# Minibinder against a HEPN domain-containing protein

Target, a bacterial HEPN domain-containing protein: MRKKLVEEWIYKAEEDFESALYLVKKRKKPIPDVVCFHSQQCIEKYLKAFLVKNSIEPPEIHDLQRLNRLCGDMDKNFNKISDELDILNAYAINFRYPGEKATIEESRESVLVMRKVREFIRRKVGI

Starting design, a 64-residue minibinder: MSKVEEFRLNFLDLTGDEAVERMKKMTPEERKEAAEAAVKEAEKHGMSPENASQVLKDILKEFE

Co-folded model of the target and the binder:
């Protein structure tokens, strides 16, 4: 059922949410790349949950801006989070490959931005 | 606003080092109160109390 599928997307997003919150506070051998990754994944899954709620099959992509354009077609208020999604995209995409590293400050910013965008999308899906 | 209340409201946005730096400015009693308040705030915003408690235990080890 579609409501069940929305809940499953949110459940998986919440696993990324909790991972980012826990790992950003790691003091010994900090792993900011992983924090940024989970922050982006949380929001990717929230955007996909909104698409499913609106009867749109989410494409298998990681680009938050492309996902947000689809969400914006259903609700123009998604234009308001575009700058935040650029931040999450940049910090997660740039550090998926060897030789590139996020800073601790970038990981903290990713978590802050993730929390803000998560609350926005949760209101849009009615939770 | 007290140091405890400020810590409670900001904890989820802090790194571990930032949390330790804030707690350095507290008494032992304030640290205990701040840790307990932060776990409740974390749960309110979607973080499991088990994980929040573990994070705060690790932070508080700095002051043992």
């Amino acid at each position: 059922m579609r409501k069940k599928l929305v809940e499953e997307w949110i459940y998986k997003a919440e696993e990324d949410f909790e991972s980012a919150l826990y790992l950003v506070k790691k003091r010994k051998k900090p792993i900011p790349d992983v924090v940024c990754f989970h922050s982006q994944q949380c929001i990717e899954k929230y955007l996909k949950a909104f698409l499913v709620k609106n009867s749109i099959e989410p494409p298998e992509i990681h680009d938050l801006q492309r996902l947000n354009r689809l969400c914006g077609d259903m609700d123009k208020n998604f234009n308001k989070i575009s700058d935040e999604l650029d931040i999450l995209n940049a910090y997660a995409i740039n550090f998926r490959y060897p030789g590139e590293k996020a800073t601790i400050e970038e990981s903290r910013e990713s978590v802050l931005v993730m929390r803000k965008v998560r609350e926005f999308i949760r209101r849009k899906v009615g939770i | 606003m007290s140091k405890v209340e400020e810590f409670r409201l900001n904890f989820l946005d802090l790194t571990g080092d930032e949390a330790v730096e804030r707690m350095k400015k507290m008494t032992p009693e304030e640290r205990k109160e701040a840790a307990e308040a932060a776990v409740k705030e974390a749960e309110k915003h979607g973080m499991s109390p088990e994980n929040a408690s573990q994070v705060l235990k690790d932070i508080l080890k700095e002051f043992e």

Every structure, contact and change in binding described here is computed, by predicting the complex and scoring its interface, and none of it is measured in the laboratory.

## The end of helix 1 and the loop after it

Under L14I, the predicted affinity of this binder moves upward, a plain gain over the starting design. Position 14 is in the loop after the binder's helix 1, where its backbone hydrogen-bonds to the target's K25, and that bond is kept. Elsewhere, the binder's Q54 now packs against the target's Y22, while the binder's E18 loses both its salt bridge with the target's R108 and an unfavorable approach to the target's E105. Leucine and isoleucine are equally greasy and differ only in shape, so the better fit is probably indirect; the contacts at position 14 don't explain it. This candidate becomes the parent.

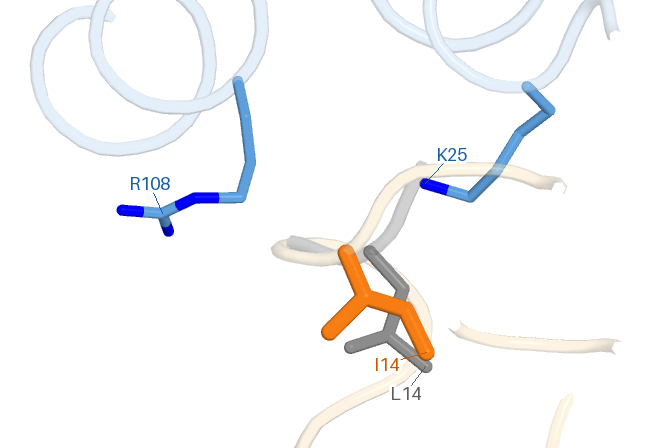
Close-up of L14I, with the old side chain in gray, the new one in orange and the target's K25 and R108 in blue. Dashes in these pictures mark polar contacts in a single prediction; the text follows the consensus of the predictions, so the two can differ.

With F11Y, the binder is predicted to hold the target much less firmly. F11 sits near the end of helix 1, where its ring packs on the target's K25 and its backbone hydrogen-bonds to the same residue. Y11 keeps both contacts. The damage appears next door: the binder's L12 loses its packing on the target's L21 and its own backbone bond to K25. Tyrosine is phenylalanine plus a hydroxyl, and that extra polar group may be enough to disturb how this end of the helix settles. The parent stays as it is.

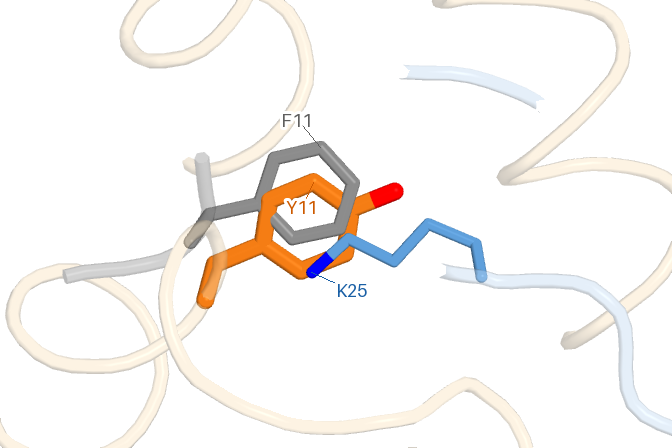
Close-up of F11Y, with the target's K25.

## Helix 4 and the two binding loops

The E62W mutation severely compromises predicted affinity for the target. E62 lies near the end of the binder's helix 4 and forms a salt bridge with the target's R27. W62 still reaches R27, but only by packing against it. Tryptophan is large and aromatic but carries no charge, so the likely cost is the lost attraction between opposite charges, which the new packing doesn't appear to repay. The parent keeps E62.

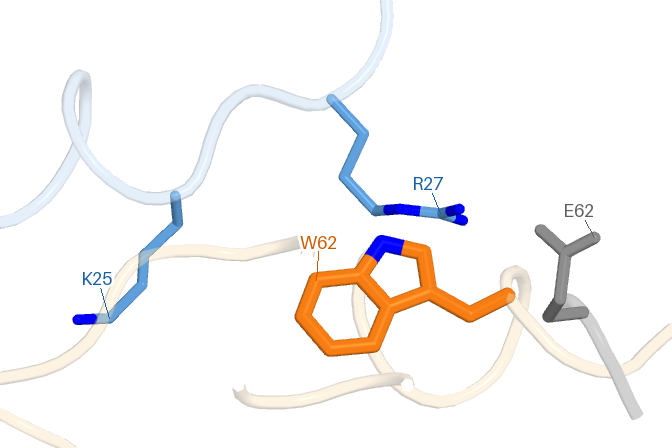
Close-up of E62W, with the target's K25 and R27.

Here I14Y is examined, at the loop position already changed once. Predicted binding to the target is diminished by it, plainly though not drastically. The backbone bond from position 14 to the target's K25 survives, and the binder's E18 even regains its salt bridge with the target's R108. The listed contacts therefore don't account for the loss. One possibility is size: tyrosine is much bulkier than either leucine or isoleucine, and this loop may have little room for it. The parent keeps I14.

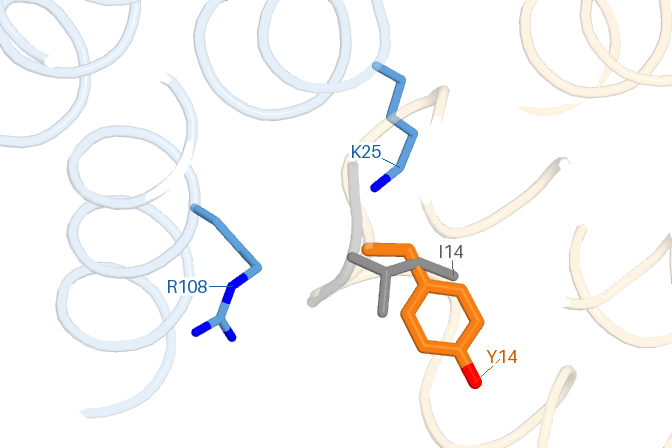
Close-up of I14Y, with the target's K25 and R108.

Under G46L, the expected affinity of this binder moves sharply downward. G46 is in the loop leading into helix 4, and in the parent it makes only glancing contact with the target's E14, F17, E18 and R118. L46 touches the same four residues just as lightly and adds a faint contact with the target's R122. Glycine has no side chain, so the probable problem is bulk, introduced where the parent has none and winning no real packing in return. The substitution is dropped.

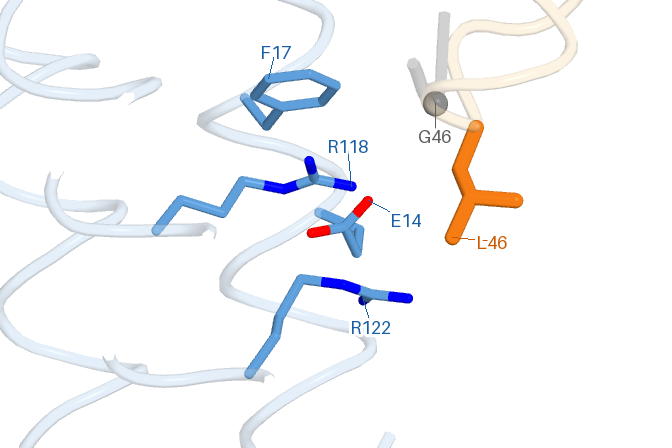
Close-up of G46L, with the target's E14, F17, R118 and R122.

With D58E, the binder is predicted to hold the target about as firmly as before. D58 is on helix 4, where it makes no more than a slight contact with the target's Y22. E58 has the same negative charge on a side chain one carbon longer, and it makes no steady contact with the target at all. Since the original contact was so marginal, losing it probably costs little. With nothing gained, the parent keeps D58.

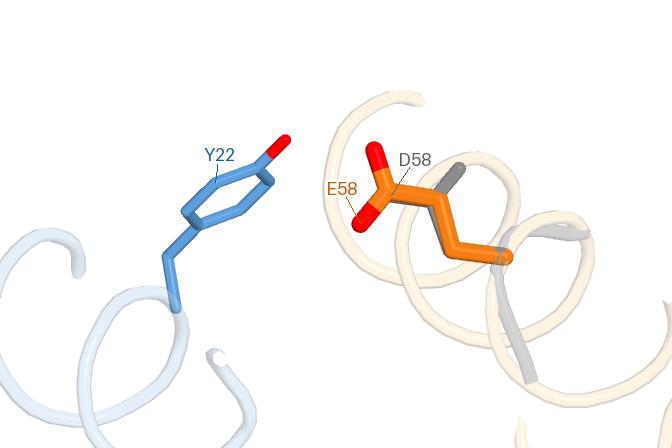
Close-up of D58E, with the target's Y22.

## Around L12, with its neighbors in the loops and helix 4

The L12F mutation strongly compromises predicted affinity for the target. L12 is on helix 1, packed against the target's L21 and R115, with a backbone hydrogen bond to the target's K25. F12 gives up that bond and touches L21, K25, V111 and R115 only lightly. The binder's Q54 also comes away from the target's Y22. Two new polar contacts, E18 with the target's R108 and H45 with the target's R115, don't make up the difference. Phenylalanine is as greasy as leucine but larger, which suggests a space sized for the smaller side chain. The parent keeps L12.

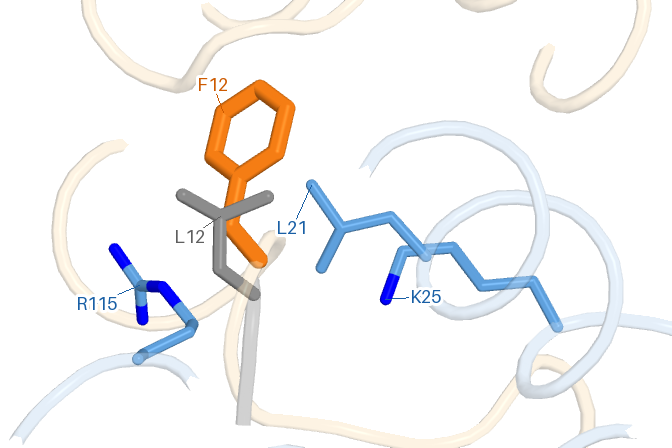
Close-up of L12F, with the target's L21, K25 and R115.

Here D58F is examined, on helix 4 beside the target's Y22. Predicted binding to the target is greatly diminished by it. The model can't settle on a reliable placement for this candidate, so there are no new contacts to interpret. Phenylalanine replaces a small charged side chain with a large, greasy ring. As glutamate is tolerated at the same position, the likely trouble is the loss of charge, the added bulk, or both. The parent is unchanged.

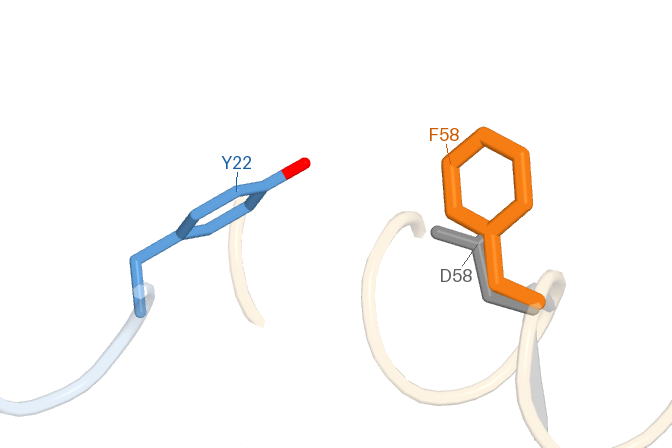
Close-up of D58F, laid onto the earlier design's pose, with the target's Y22.

Under T15I, the modelled affinity of this binder moves far downward. T15 is in the loop after helix 1 and packs on the target's I104 and R108. With isoleucine there, the complex is no longer predicted with confidence, and those contacts can't be traced. Isoleucine branches near the backbone as threonine does, but it has no hydroxyl and is somewhat larger. Losing that polar group may matter in this loop, although the contacts themselves don't show why. The parent keeps T15.

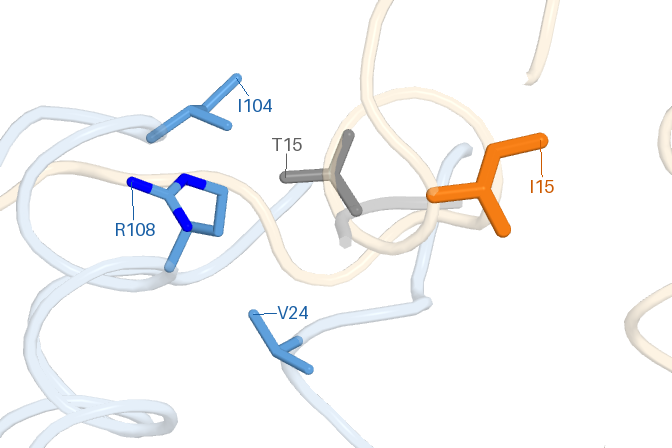
Close-up of T15I, laid onto the earlier design's pose, with the target's V24, I104 and R108.

With L12E, the binder is predicted to hold the target far less firmly. This is the helix 1 position where leucine packs on the target's L21 and R115, and its backbone bonds to K25. Glutamate leaves the model without a dependable arrangement of the two proteins. Its negative charge might seem welcome near the positive K25 and R115, but it would also have to sit beside greasy L21, and that is probably unfavorable. The parent again keeps leucine.

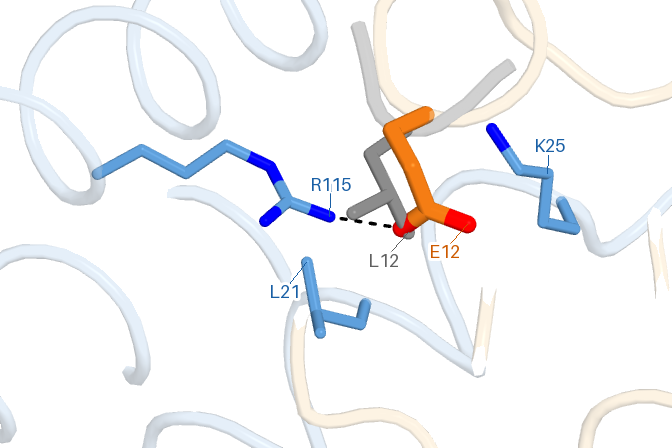
Close-up of L12E, with the target's L21, K25 and R115.

The G46M mutation badly compromises predicted affinity for the target. Methionine goes into the same loop position before helix 4 where glycine only brushes the target's E14, F17, E18 and R118. M46 makes those same slight contacts, plus a weak one with the target's R122. Methionine is long and flexible where leucine is branched, yet the contacts match those of L46. That fits the idea that a sizeable side chain is itself the burden here. G46 stays in the parent.

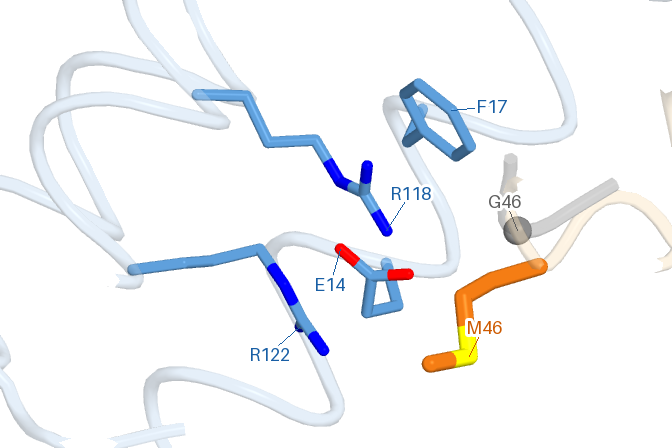
Close-up of G46M, with the target's E14, F17, R118 and R122.

Here L12N is examined, once more at the helix 1 position that packs on the target's L21 and R115. Predicted binding to the target is heavily diminished by it. As with glutamate, the model finds no trustworthy pose, so the new contacts are unknown. Asparagine is polar but uncharged, which suggests that charge alone isn't what rules out glutamate: a polar side chain of either kind appears to be a poor substitute for leucine's greasy surface. L12 remains.

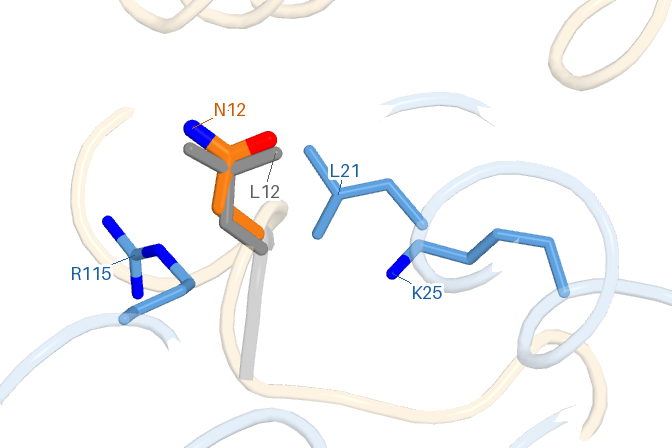
Close-up of L12N, with the target's L21, K25 and R115.

## The loop leading into helix 4

Under S48N, the predicted affinity of this binder hardly moves. S48 is in the loop just before helix 4, and its backbone hydrogen-bonds to the target's E18. N48 keeps that bond. Because it is made by the backbone, it plausibly tolerates a change from one small polar side chain to another. The binder's L12 does lose its backbone bond to the target's K25, but this has no clear effect on the result. The parent keeps S48.

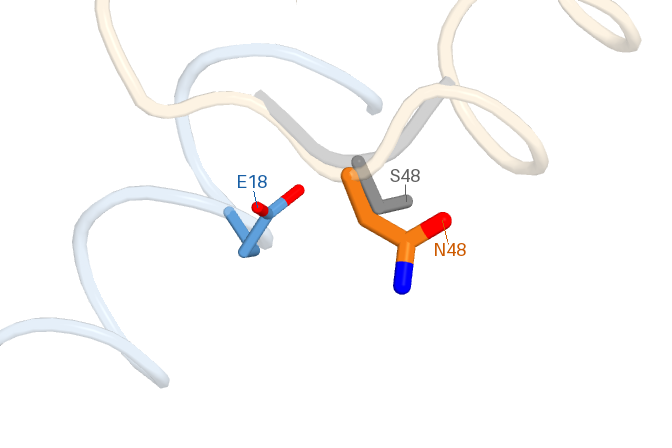
Close-up of S48N, with the target's E18.

With M47F, the binder is predicted to hold the target more firmly, a plain improvement. M47 sits in the same loop and, in the parent, packs on the target's L21. F47 packs on L21 too, and also on the target's E18 and Y22. The likely reason is that a flat aromatic ring covers more of this patch than methionine's slender chain, with another aromatic, Y22, alongside. This candidate becomes the new parent, carrying both I14 and F47.

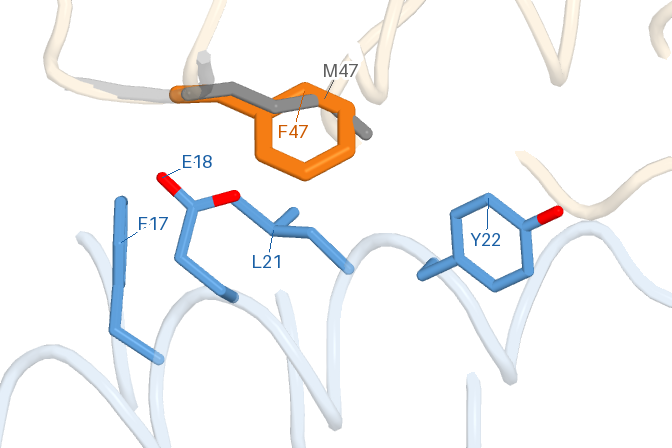
Close-up of M47F, with the target's F17, E18, L21 and Y22.

The H45R mutation compromises predicted affinity for the target, by a plain margin. H45 is at the end of helix 3, where its backbone hydrogen-bonds to the target's R118. In the new candidate that bond is gone, and R45 lies close to the target's R115. Both are positively charged, so repulsion between them probably contributes to the loss. The parent keeps H45.

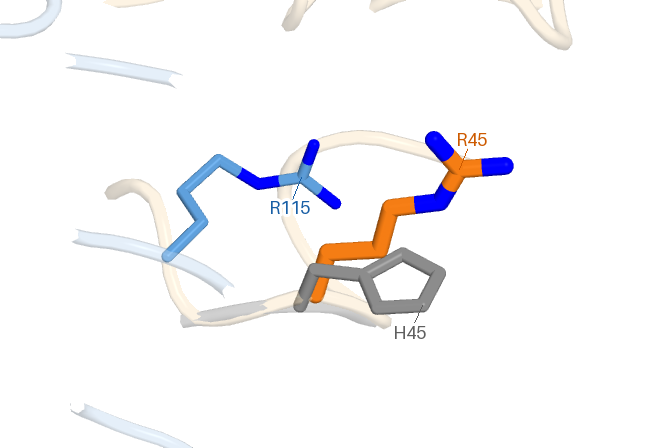
Close-up of H45R, with the target's R115.

## Acidic residues facing the target's arginines

Here D13S is examined, on helix 1. Predicted binding to the target is diminished by it, again plainly. D13 packs on the target's L112 and forms a salt bridge with the target's R115. S13 still packs on L112 and still reaches R115, but through a hydrogen bond without the opposite charge. That weaker attraction is the likely cost, though the binder's Q54 also loses its packing on the target's Y22. The parent keeps D13.

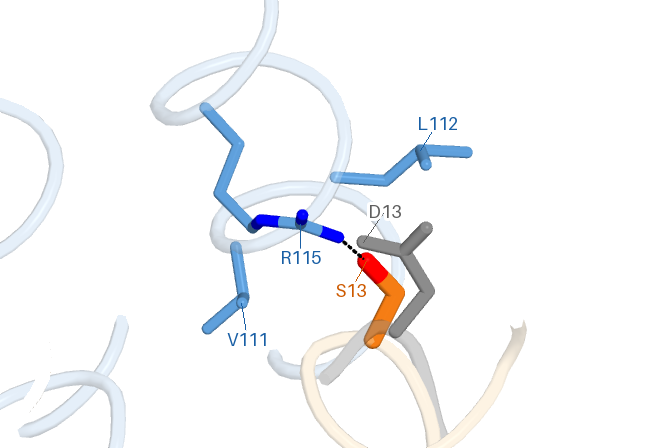
Close-up of D13S, with the target's V111, L112 and R115.

Under D17E, the computed affinity of this binder moves steeply downward. D17 is on helix 2 and forms a salt bridge with the target's R27. E17 has the same charge but barely meets R27, and the salt bridge is lost. Glutamate is one carbon longer, so the spacing here probably suits the shorter acid. The parent keeps D17.

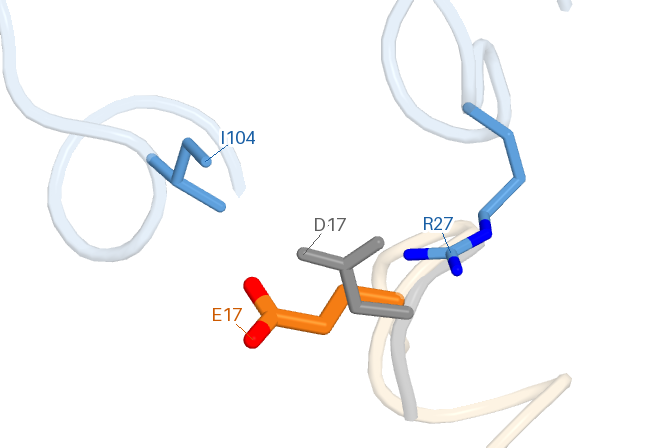
Close-up of D17E, with the target's R27 and I104.

## The final design

The best design overall is the parent carrying L14I and M47F. It is predicted to bind far better than the starting design, and its modelled interface is confident.

Final design: MSKVEEFRLNFLDITGDEAVERMKKMTPEERKEAAEAAVKEAEKHGFSPENASQVLKDILKEFE

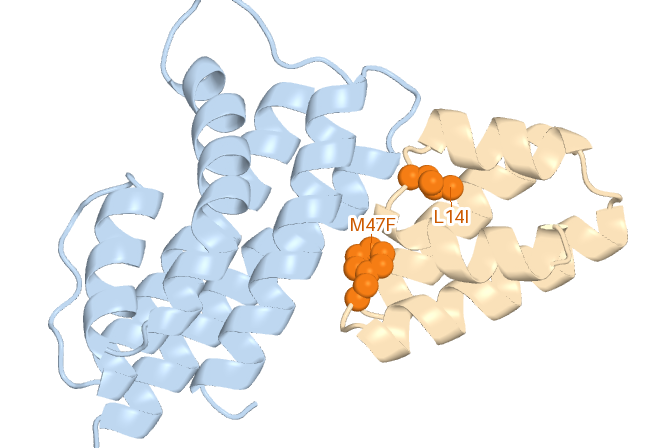
The whole final complex, with the target in pale blue, the binder in pale orange and the side chains that differ from the start as orange spheres.

## What this target wants from a binder

The predictions favor a greasy center with acids around it. At position 12, leucine facing the target's L21 and R115 is preferred to a larger ring or a polar side chain. At position 47, a phenylalanine that spreads over the target's E18, L21 and Y22 is preferred to methionine. F11 is better left without a hydroxyl.

Around that center, the target's arginines call for negative charge: D13 toward R115, and D17 and E62 toward R27. Length matters as well as charge, at least at position 17, where glutamate does poorly. Added positive charge near R115 is best avoided, as H45R suggests.

The loops favor restraint. Position 46 is best left as glycine, position 14 prefers isoleucine to leucine or tyrosine, and T15 doesn't accept isoleucine. Positions 48 and 58 are more forgiving of close relatives, though 58 rejects a large ring. The reasons at 14 and 15 remain uncertain, because the contacts don't explain them.